Designing a nanobody against RraB

A leucine on a helix of RraB, a bacterial inhibitor of ribonuclease E, offers a hydrophobic foothold beside a cluster of acidic residues.

The target sequence: MIDLPDDENGDVLRRMVARGDDLSRPRIVDFTQVFPTEAAARAFAAKAEADGLFAVVAMTETAENLPWDVVIEHAIAPSHAAVTALELQLAAMAESFGGRADGWGCESVIGDEPLQRPLR

The starting nanobody: EVQLVESGGGLVQPGGSLRLSCAASGRTSRVRAMGWFRQAPGQEREFVALITMGGSGTDYSDSAKGRFTISRDNAKNTVYLQMNSLKPEDTGVYFCAALYTGSSIRLYWGQGTQVTVSS

Predicted complex (target, then binder):
Amino acid sequence: MIDLPDDENGDVLRRMVARGDDLSRPRIVDFTQVFPTEAAARAFAAKAEADGLFAVVAMTETAENLPWDVVIEHAIAPSHAAVTALELQLAAMAESFGGRADGWGCESVIGDEPLQRPLR
Amino acid sequence: EVQLVESGGGLVQPGGSLRLSCAASGRTSRVRAMGWFRQAPGQEREFVALITMGGSGTDYSDSAKGRFTISRDNAKNTVYLQMNSLKPEDTGVYFCAALYTGSSIRLYWGQGTQVTVSS
Repeated sequence: MIDLPDDENGDVLRRMVARGDDLSRPRIVDFTQVFPTEAAARAFAAKAEADGLFAVVAMTETAENLPWDVVIEHAIAPSHAAVTALELQLAAMAESFGGRADGWGCESVIGDEPLQRPLR
Repeated sequence: EVQLVESGGGLVQPGGSLRLSCAASGRTSRVRAMGWFRQAPGQEREFVALITMGGSGTDYSDSAKGRFTISRDNAKNTVYLQMNSLKPEDTGVYFCAALYTGSSIRLYWGQGTQVTVSS
């Protein structure tokens, strides 16, 4: 039986497990934060990189008034606790620069399939 | 839509202990995690500890590991931070935060409680 909390992250992870995903296998997990300006996005990215995280800045329309994305690409096994911990911490950091969290995602890892995105 | 009230701060000698509380009210069923951050004068706010509301786990900063314990009482919608072996560098305002999911992901913050570690 899946021992995942009854929240949105738990629902996503349960669906992954139901499809055969092995959550214990590390993979690149993308955490997206969105910002109102390029300057804010790049300042957030610089802070994240100073803390040892890998950040990708892009202009996209992921949120109505917040068109600048910073995606934190982090190699972890996506347990509920690990994902939720990073989500909270990155959301707090993003607020310092006027941004906010906008979700996370990753590839499926089913059976012994090779990762499509190599770990760094 | 979520209100957070911290309590338990104060003045304590090095080596002492304090227990912080954060009571949540409002739409608490949408809160997936709660945690503590702290801010010393002239410093950026830094992460201390968090706990998931569904019981999947906790996380601690390096400075908190082994000295601080976060716990929750879901019946009271309250999280606690037990702080032992306090050092002067632990001095600062401690803020409770709640990670909320509704139409968008949001953080809610309390007003903060002062912790001062001084001889």

That leucine is target L88, and binder F37, L50 and L99 gather around it. Numbering is sequential along each chain and follows no antibody scheme. The structures and effects on binding described here are computational judgments of a predicted interface, not measurements. Every substitution is made in the binder, on the parent sequence, meaning the best design so far.

Trial 1. R32->F replaces a CDR1 arginine that touches target D7 and T84, hydrogen-bonds to N9 and forms salt bridges with E8 and E87. The predicted binding call is a loss. Phenylalanine keeps only the packing on D7 and T84, probably leaving the acidic cluster short of a polar partner.

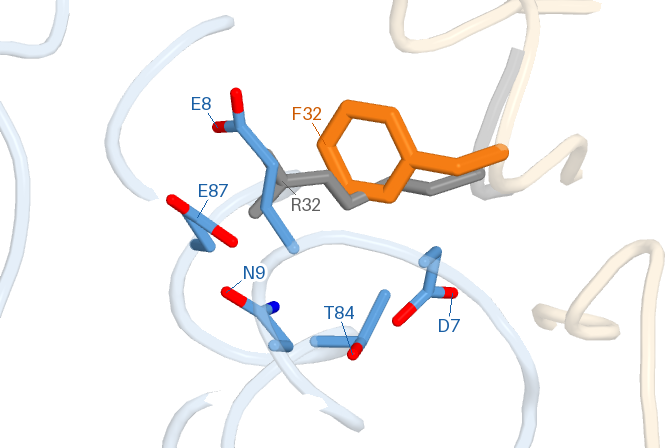
R32->F beside target D7, E8, N9, T84 and E87, with the old side chain gray, the new one orange and target residues blue. The close-ups each come from a single predicted structure, whose polar contacts are dashed; only those that persist from model to model count as bonds in the text.

Trial 2. Y100->A trims a CDR3 tyrosine that has no consistent target contact. Against the parent sequence, the computed outcome is positive for binding, and the substitution is kept. Alanine makes no lasting contact either, though binder I105 now reaches target D102. The loop may settle differently, but direct contacts do not explain the gain.

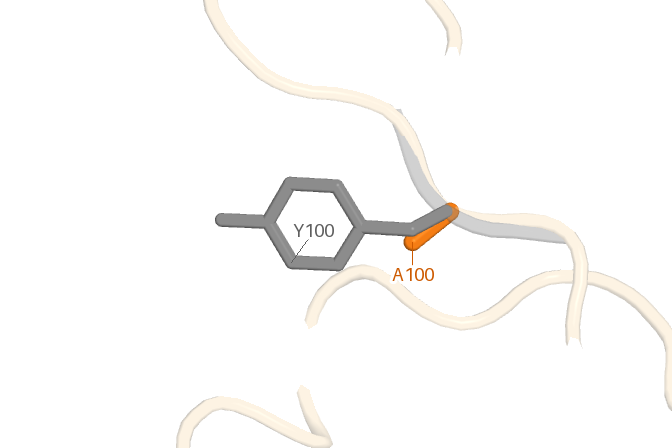
Y100->A, with no target residue near enough to draw.

Trial 3. M34->I in CDR1 and G55->E in CDR2 alter residues that only graze target L88 and P5, respectively. There is reason to expect weaker binding. Binder E55 lies near target D3, and the salt bridge from binder R30 to target E8 disappears, along with some packing elsewhere. Charge repulsion is plausible, though M34->I may contribute.

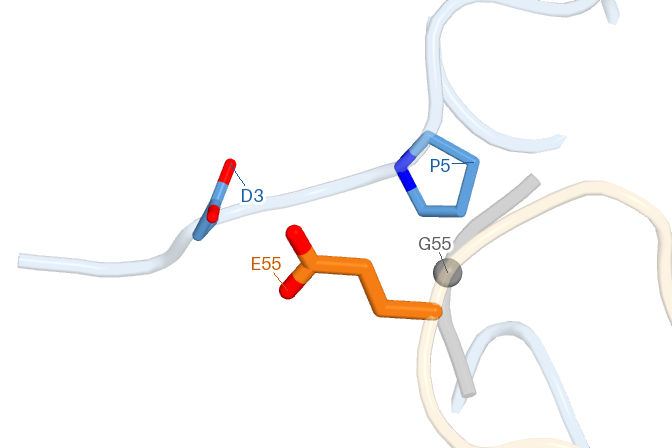
G55->E with target D3 and P5.

Trial 4. T101->Y enlarges a CDR3 residue that just brushes target E8. Predicted affinity is about maintained, and the parent sequence stays. The tyrosine lies against target E8 and E87 and hydrogen-bonds to N9 and E87, while binder R32 lets go of target N9 and T84. The gains and losses seem to cancel.

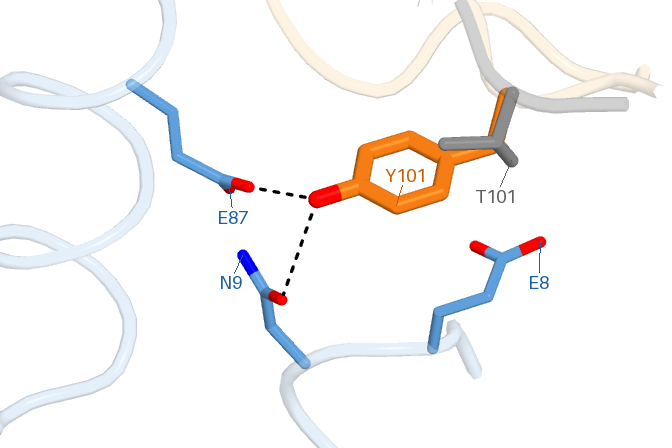
T101->Y with target E8, N9 and E87.

Trial 5. T101->S and L107->Q change CDR3 where the threonine skims target E8 and the leucine rests on A91 and A92. The computed binding call is a large loss. The variant cannot be placed reliably on the target, so its contacts are unknown. A polar glutamine may suit the alanine patch poorly, but neither substitution is tested alone.

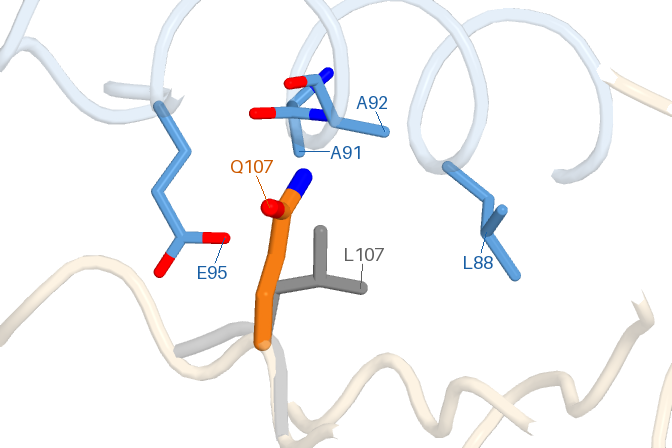
L107->Q laid onto the parent's pose, with target L88, A91, A92 and E95.

Trial 6. R32->Y removes the arginine that contacts target D7, N9, T84 and E87, while T101->R puts one at the fringe of E8. The computed outcome is positive for binding, and both substitutions enter the parent sequence. Binder Y32 packs against target D7 and T84 and hydrogen-bonds to E87, and binder R101 forms salt bridges with target E8 and E87. CDR3 apparently takes over the charge pairing, and the pair outweighs contacts lost by binder R30, D59 and I105.

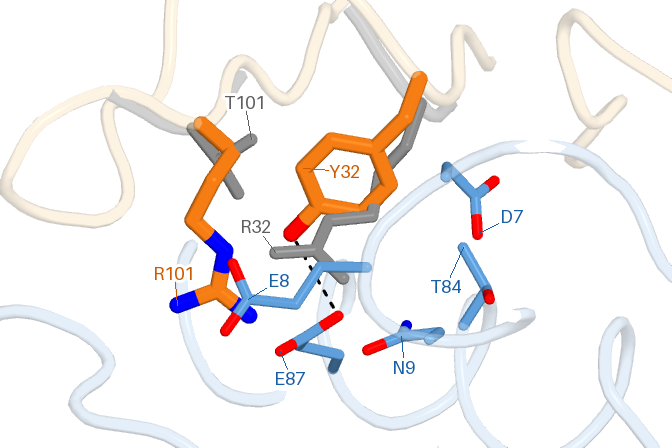
R32->Y and T101->R with target D7, E8, N9, T84 and E87.

Trial 7. Y32->R and G35->I, both in CDR1, replace the tyrosine on target D7, T84 and E87 and a glycine that scarcely meets L88. There is reason to expect much weaker binding. No dependable model of the complex emerges. Binder R32 might compete with its neighbor R101, or isoleucine might not fit the glycine's space.

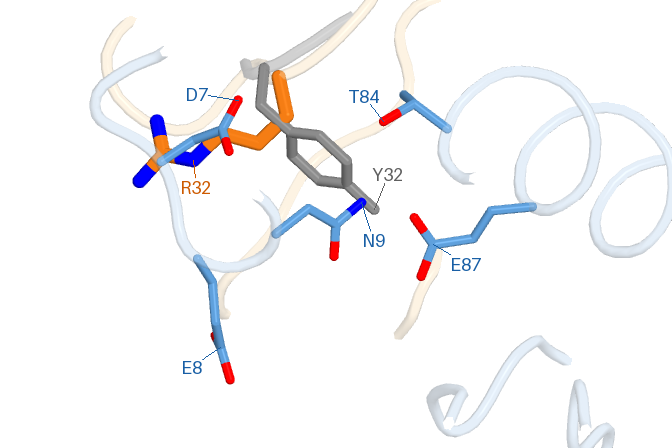
Y32->R laid onto the parent's pose, with target D7, E8, N9, T84 and E87.

Trial 8. L50->I reshapes a CDR2 contact with target T84, A85 and L88, and I105->V shortens a CDR3 contact with target A101. The variant's predicted affinity decreases. Both residues keep their partners, so the contacts offer no clear explanation. Even conservative substitutions can carry a cost.

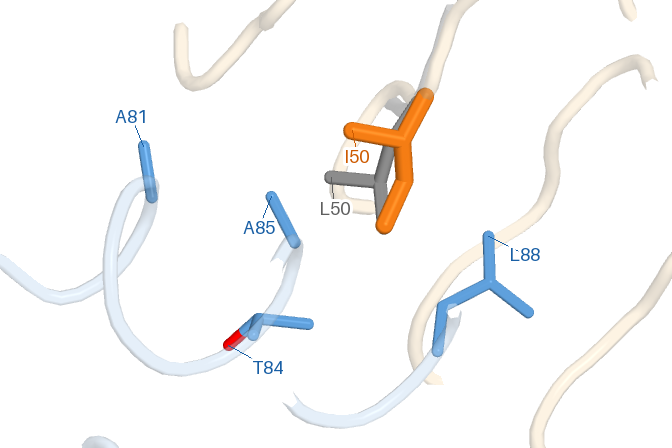
L50->I with target A81, T84, A85 and L88.

Trial 9. Y32->R removes the tyrosine from target D7, T84 and E87, and G57->K replaces a CDR2 glycine at the edge of target A81. The predicted binding call is a large loss. The binder's placement is too uncertain to read contacts from. Sharing Y32->R with trial 7 casts suspicion on that substitution, but both variants also lose a glycine.

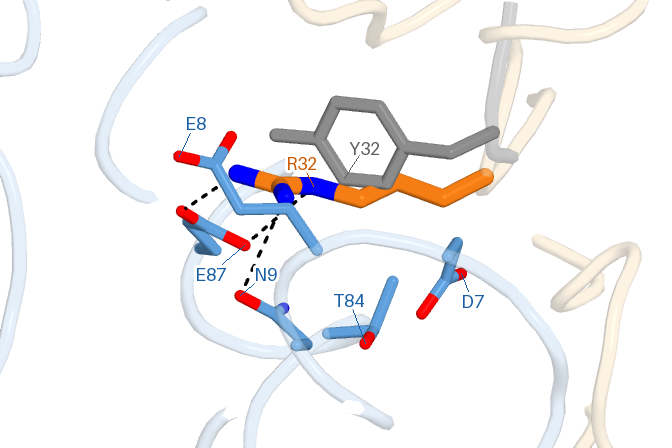
Y32->R with target D7, E8, N9, T84 and E87.

Trial 10. L99->I and S104->R alter CDR3, where the leucine lies on target E87 and L88 and the serine grazes target R100. The computed outcome is roughly flat for binding, and neither is kept. Isoleucine holds the same partners, and binder E44 reaches target K47. The new arginine packs against target R100, where like charges may offset the added contact.

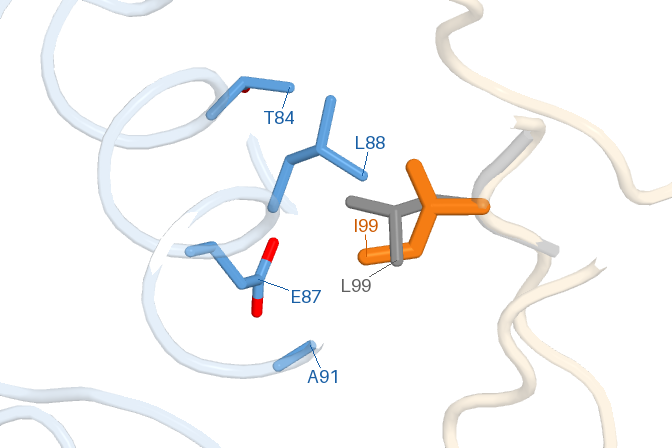
L99->I with target T84, E87, L88 and A91.

Trial 11. M53->W and G54->A enlarge CDR2 at a methionine with no regular target partner and a glycine that brushes target P5. Binding is expected to be neither stronger nor weaker, so the parent sequence stays. Tryptophan finds no partner, while alanine meets target P5, D6 and D7. Binder Y32 loses target D7, perhaps cancelling the benefit.

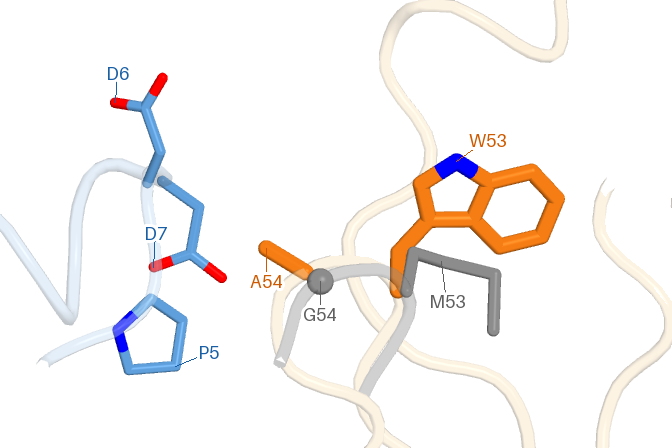
G54->A and M53->W with target P5, D6 and D7.

Trial 12. A33->V in CDR1 and G54->R in CDR2 enlarge residues in marginal contact with target T84 and P5, respectively. Predicted affinity increases, and both are carried forward. Valine packs against target T84 and L88, arginine lies along P5, D6 and D7, and binder R30 regains its salt bridge to target E8. Valine probably fills space against the helix while arginine complements the acidic loop, though it forms no salt bridge. Their separate shares are unknown.

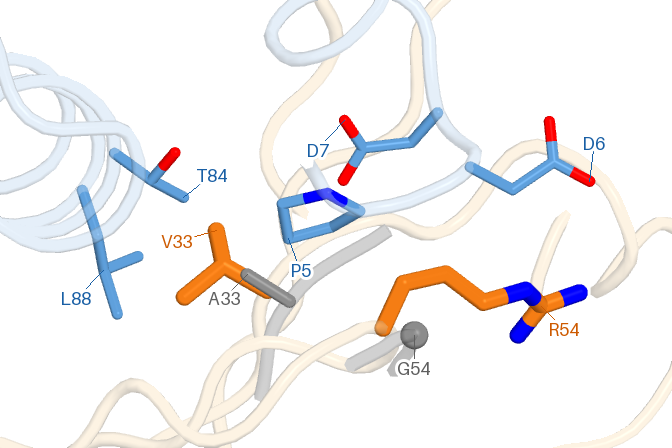
G54->R and A33->V with target P5, D6, D7, T84 and L88.

Trial 13. L50->Y and R54->L replace the leucine on target A85, L88 and Q89 and the arginine on P5, D6 and D7. The modelled binding call is a large loss. Tyrosine hydrogen-bonds to the backbone of target A81 but leaves L88 and Q89, and the new leucine misses P5. Binder D59 also loses its hydrogen bond to target Q89. The ring may be too bulky, and removing the positive charge may add to the cost.

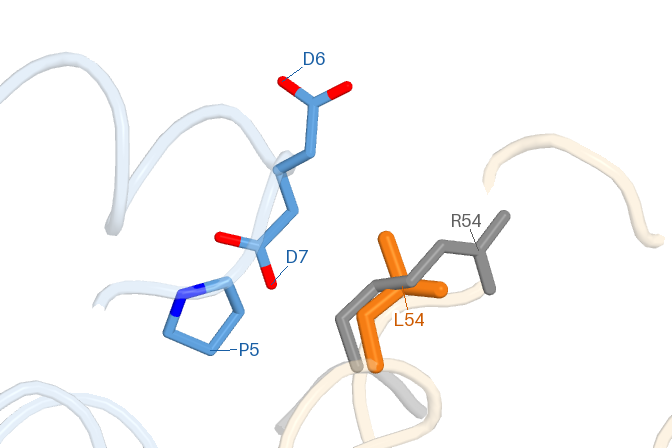
R54->L with target P5, D6 and D7.

Trial 14. G55->I and G57->D give side chains to CDR2 glycines that hardly reach target P5 and A81. There is reason to expect far weaker binding. The new residues pack against those same partners, but binder L50 and D59 both lose target Q89. The glycines may permit a loop shape that larger residues disturb.

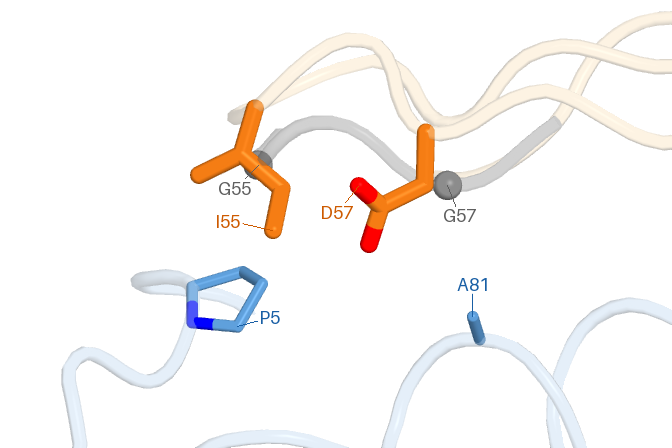
G55->I and G57->D with target P5 and A81.

Trial 15. Y32->R replaces the tyrosine on target T84 and E87, and D59->F replaces the CDR2 aspartate that hydrogen-bonds to target Q89. The computed outcome is strongly negative for binding. Arginine bonds with target E8, N9 and E87, and phenylalanine trades Q89 for A85. Meanwhile binder R30, V33 and L50 lose target E8, L88 and Q89, respectively. The new salt bridges apparently cannot repay a poorer fit along the helix.

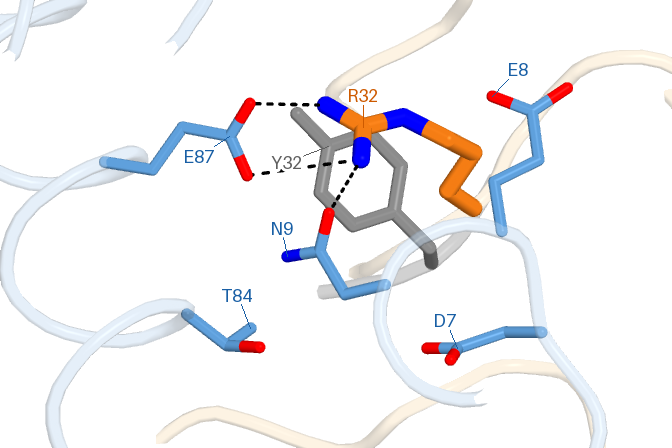
Y32->R with target D7, E8, N9, T84 and E87.

Trial 16. R54->S shortens the arginine on target P5, D6 and D7, and S56->G removes a CDR2 side chain with no stable partner. Predicted affinity decreases. The new serine keeps target P5 and D6 and bonds to the D6 backbone, but misses D7. Contacts with target Q89 from binder L50 and D59 also go. Lost reach or charge could be responsible, as could a looser loop.

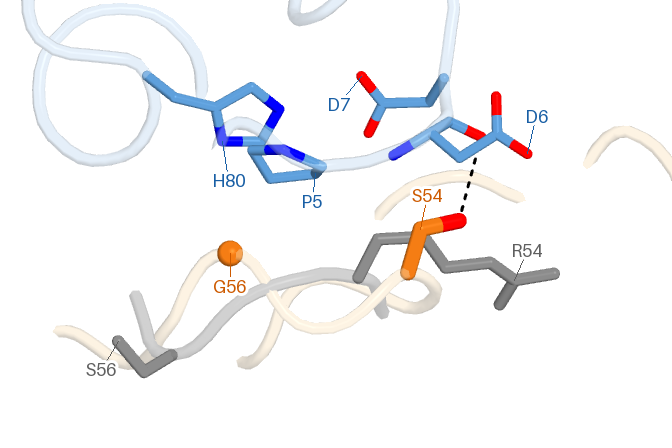
R54->S and S56->G with target P5, D6, D7 and H80.

Trial 17. R54->K changes the same arginine on target P5, D6 and D7, and L99->P replaces the leucine on E87, L88 and A91. The predicted binding call is a large loss. Lysine holds only target D6, with a backbone hydrogen bond, and proline only L88. Proline may distort the base of CDR3, so this trial cannot show whether lysine alone would serve.

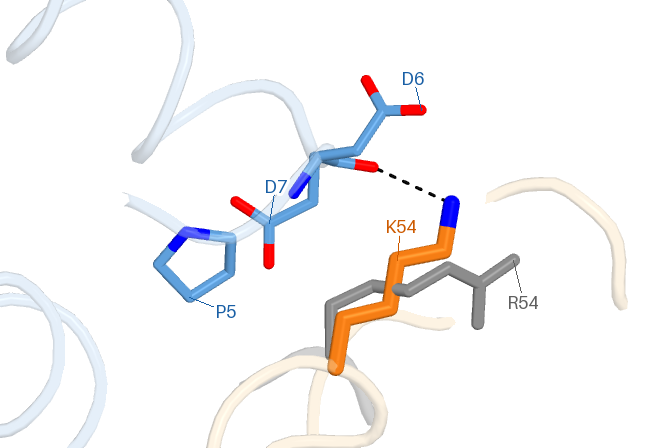
R54->K with target P5, D6 and D7.

Trial 18. Y32->L and L50->T shrink the tyrosine on target T84 and E87 and the leucine on A85, L88 and Q89. Against the parent sequence, the computed outcome is negative for binding. The new leucine touches only target D7 and the threonine only L88, while binder R101 loses its salt bridge to target E8. Thinner coverage of the helix and the lost polar bonds are likely causes.

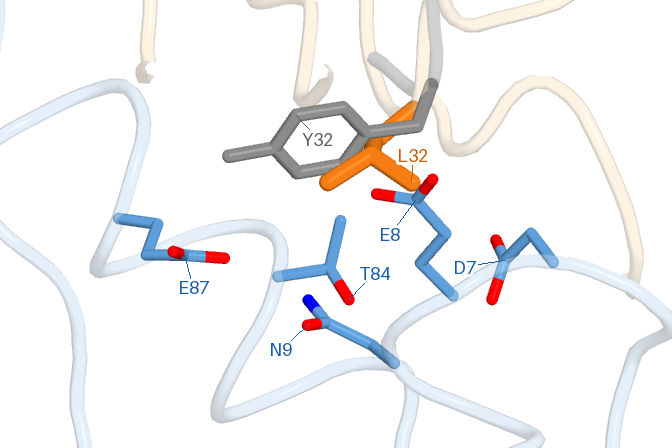
Y32->L with target D7, E8, N9, T84 and E87.

Trial 19. T52->S removes a methyl group from a CDR2 residue nestled against target H80 and T84. There is reason to expect much weaker binding. Serine leaves both for target P5, which binder R54 no longer touches, and binder L50 and D59 lose target Q89. This lone substitution suggests that the methyl group helps seat the whole loop.

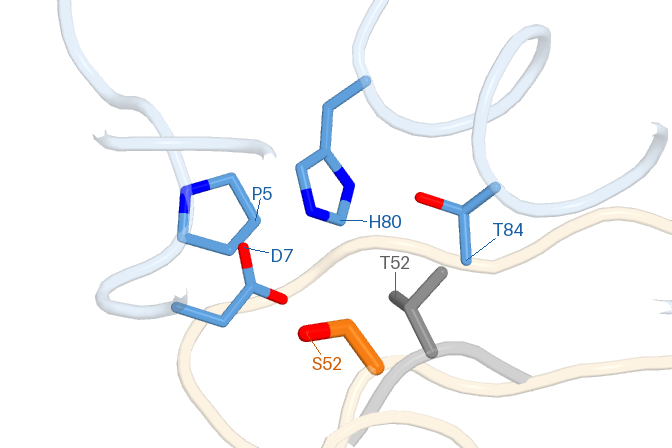
T52->S with target P5, D7, H80 and T84.

The best design is the one from trial 12, carrying R32->Y, A33->V, G54->R, Y100->A and T101->R. It is predicted to bind far better than the start, and its interface is modelled with confidence.

The final sequence: EVQLVESGGGLVQPGGSLRLSCAASGRTSRVYVMGWFRQAPGQEREFVALITMRGSGTDYSDSAKGRFTISRDNAKNTVYLQMNSLKPEDTGVYFCAALARGSSIRLYWGQGTQVTVSS

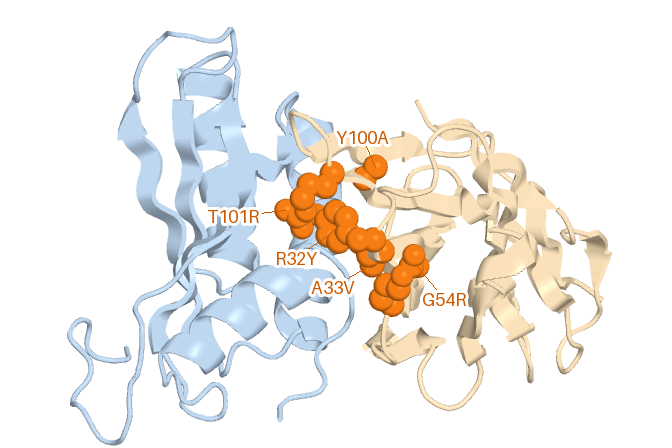
The whole final complex, with the target pale blue, the binder pale orange and side chains that differ from the start as orange spheres.

The predictions favor a binder that covers the helix around target L88 with close-fitting hydrophobic side chains. Binder V33, F37, L50 and L99 surround that leucine, with isoleucine apparently tolerated at 99, and binder L107 and W109 extend the cover to target A92 and E95. Threonine is favored at binder position 52, against target H80 and T84. Binder F47, L50 and D59 hold target Q89, a set of contacts that thins in many poorer variants.

On the acidic side, the predictions favor tyrosine at binder position 32 together with arginine at 101, both engaging target E87, while binder R30 and R101 pair with target E8. Arginine at binder position 54, which arrives together with V33, follows the target loop from P5 to D7. A small alanine is preferred over tyrosine at binder position 100.

The predictions most directly disfavor serine at binder position 52, and phenylalanine at 32 with no replacement arginine nearby. Paired substitutions also caution against restoring binder R32 beside R101, replacing L50 or D59, putting proline at 99 or glutamine at 107, and adding side chains to the glycines at 35, 55 and 57.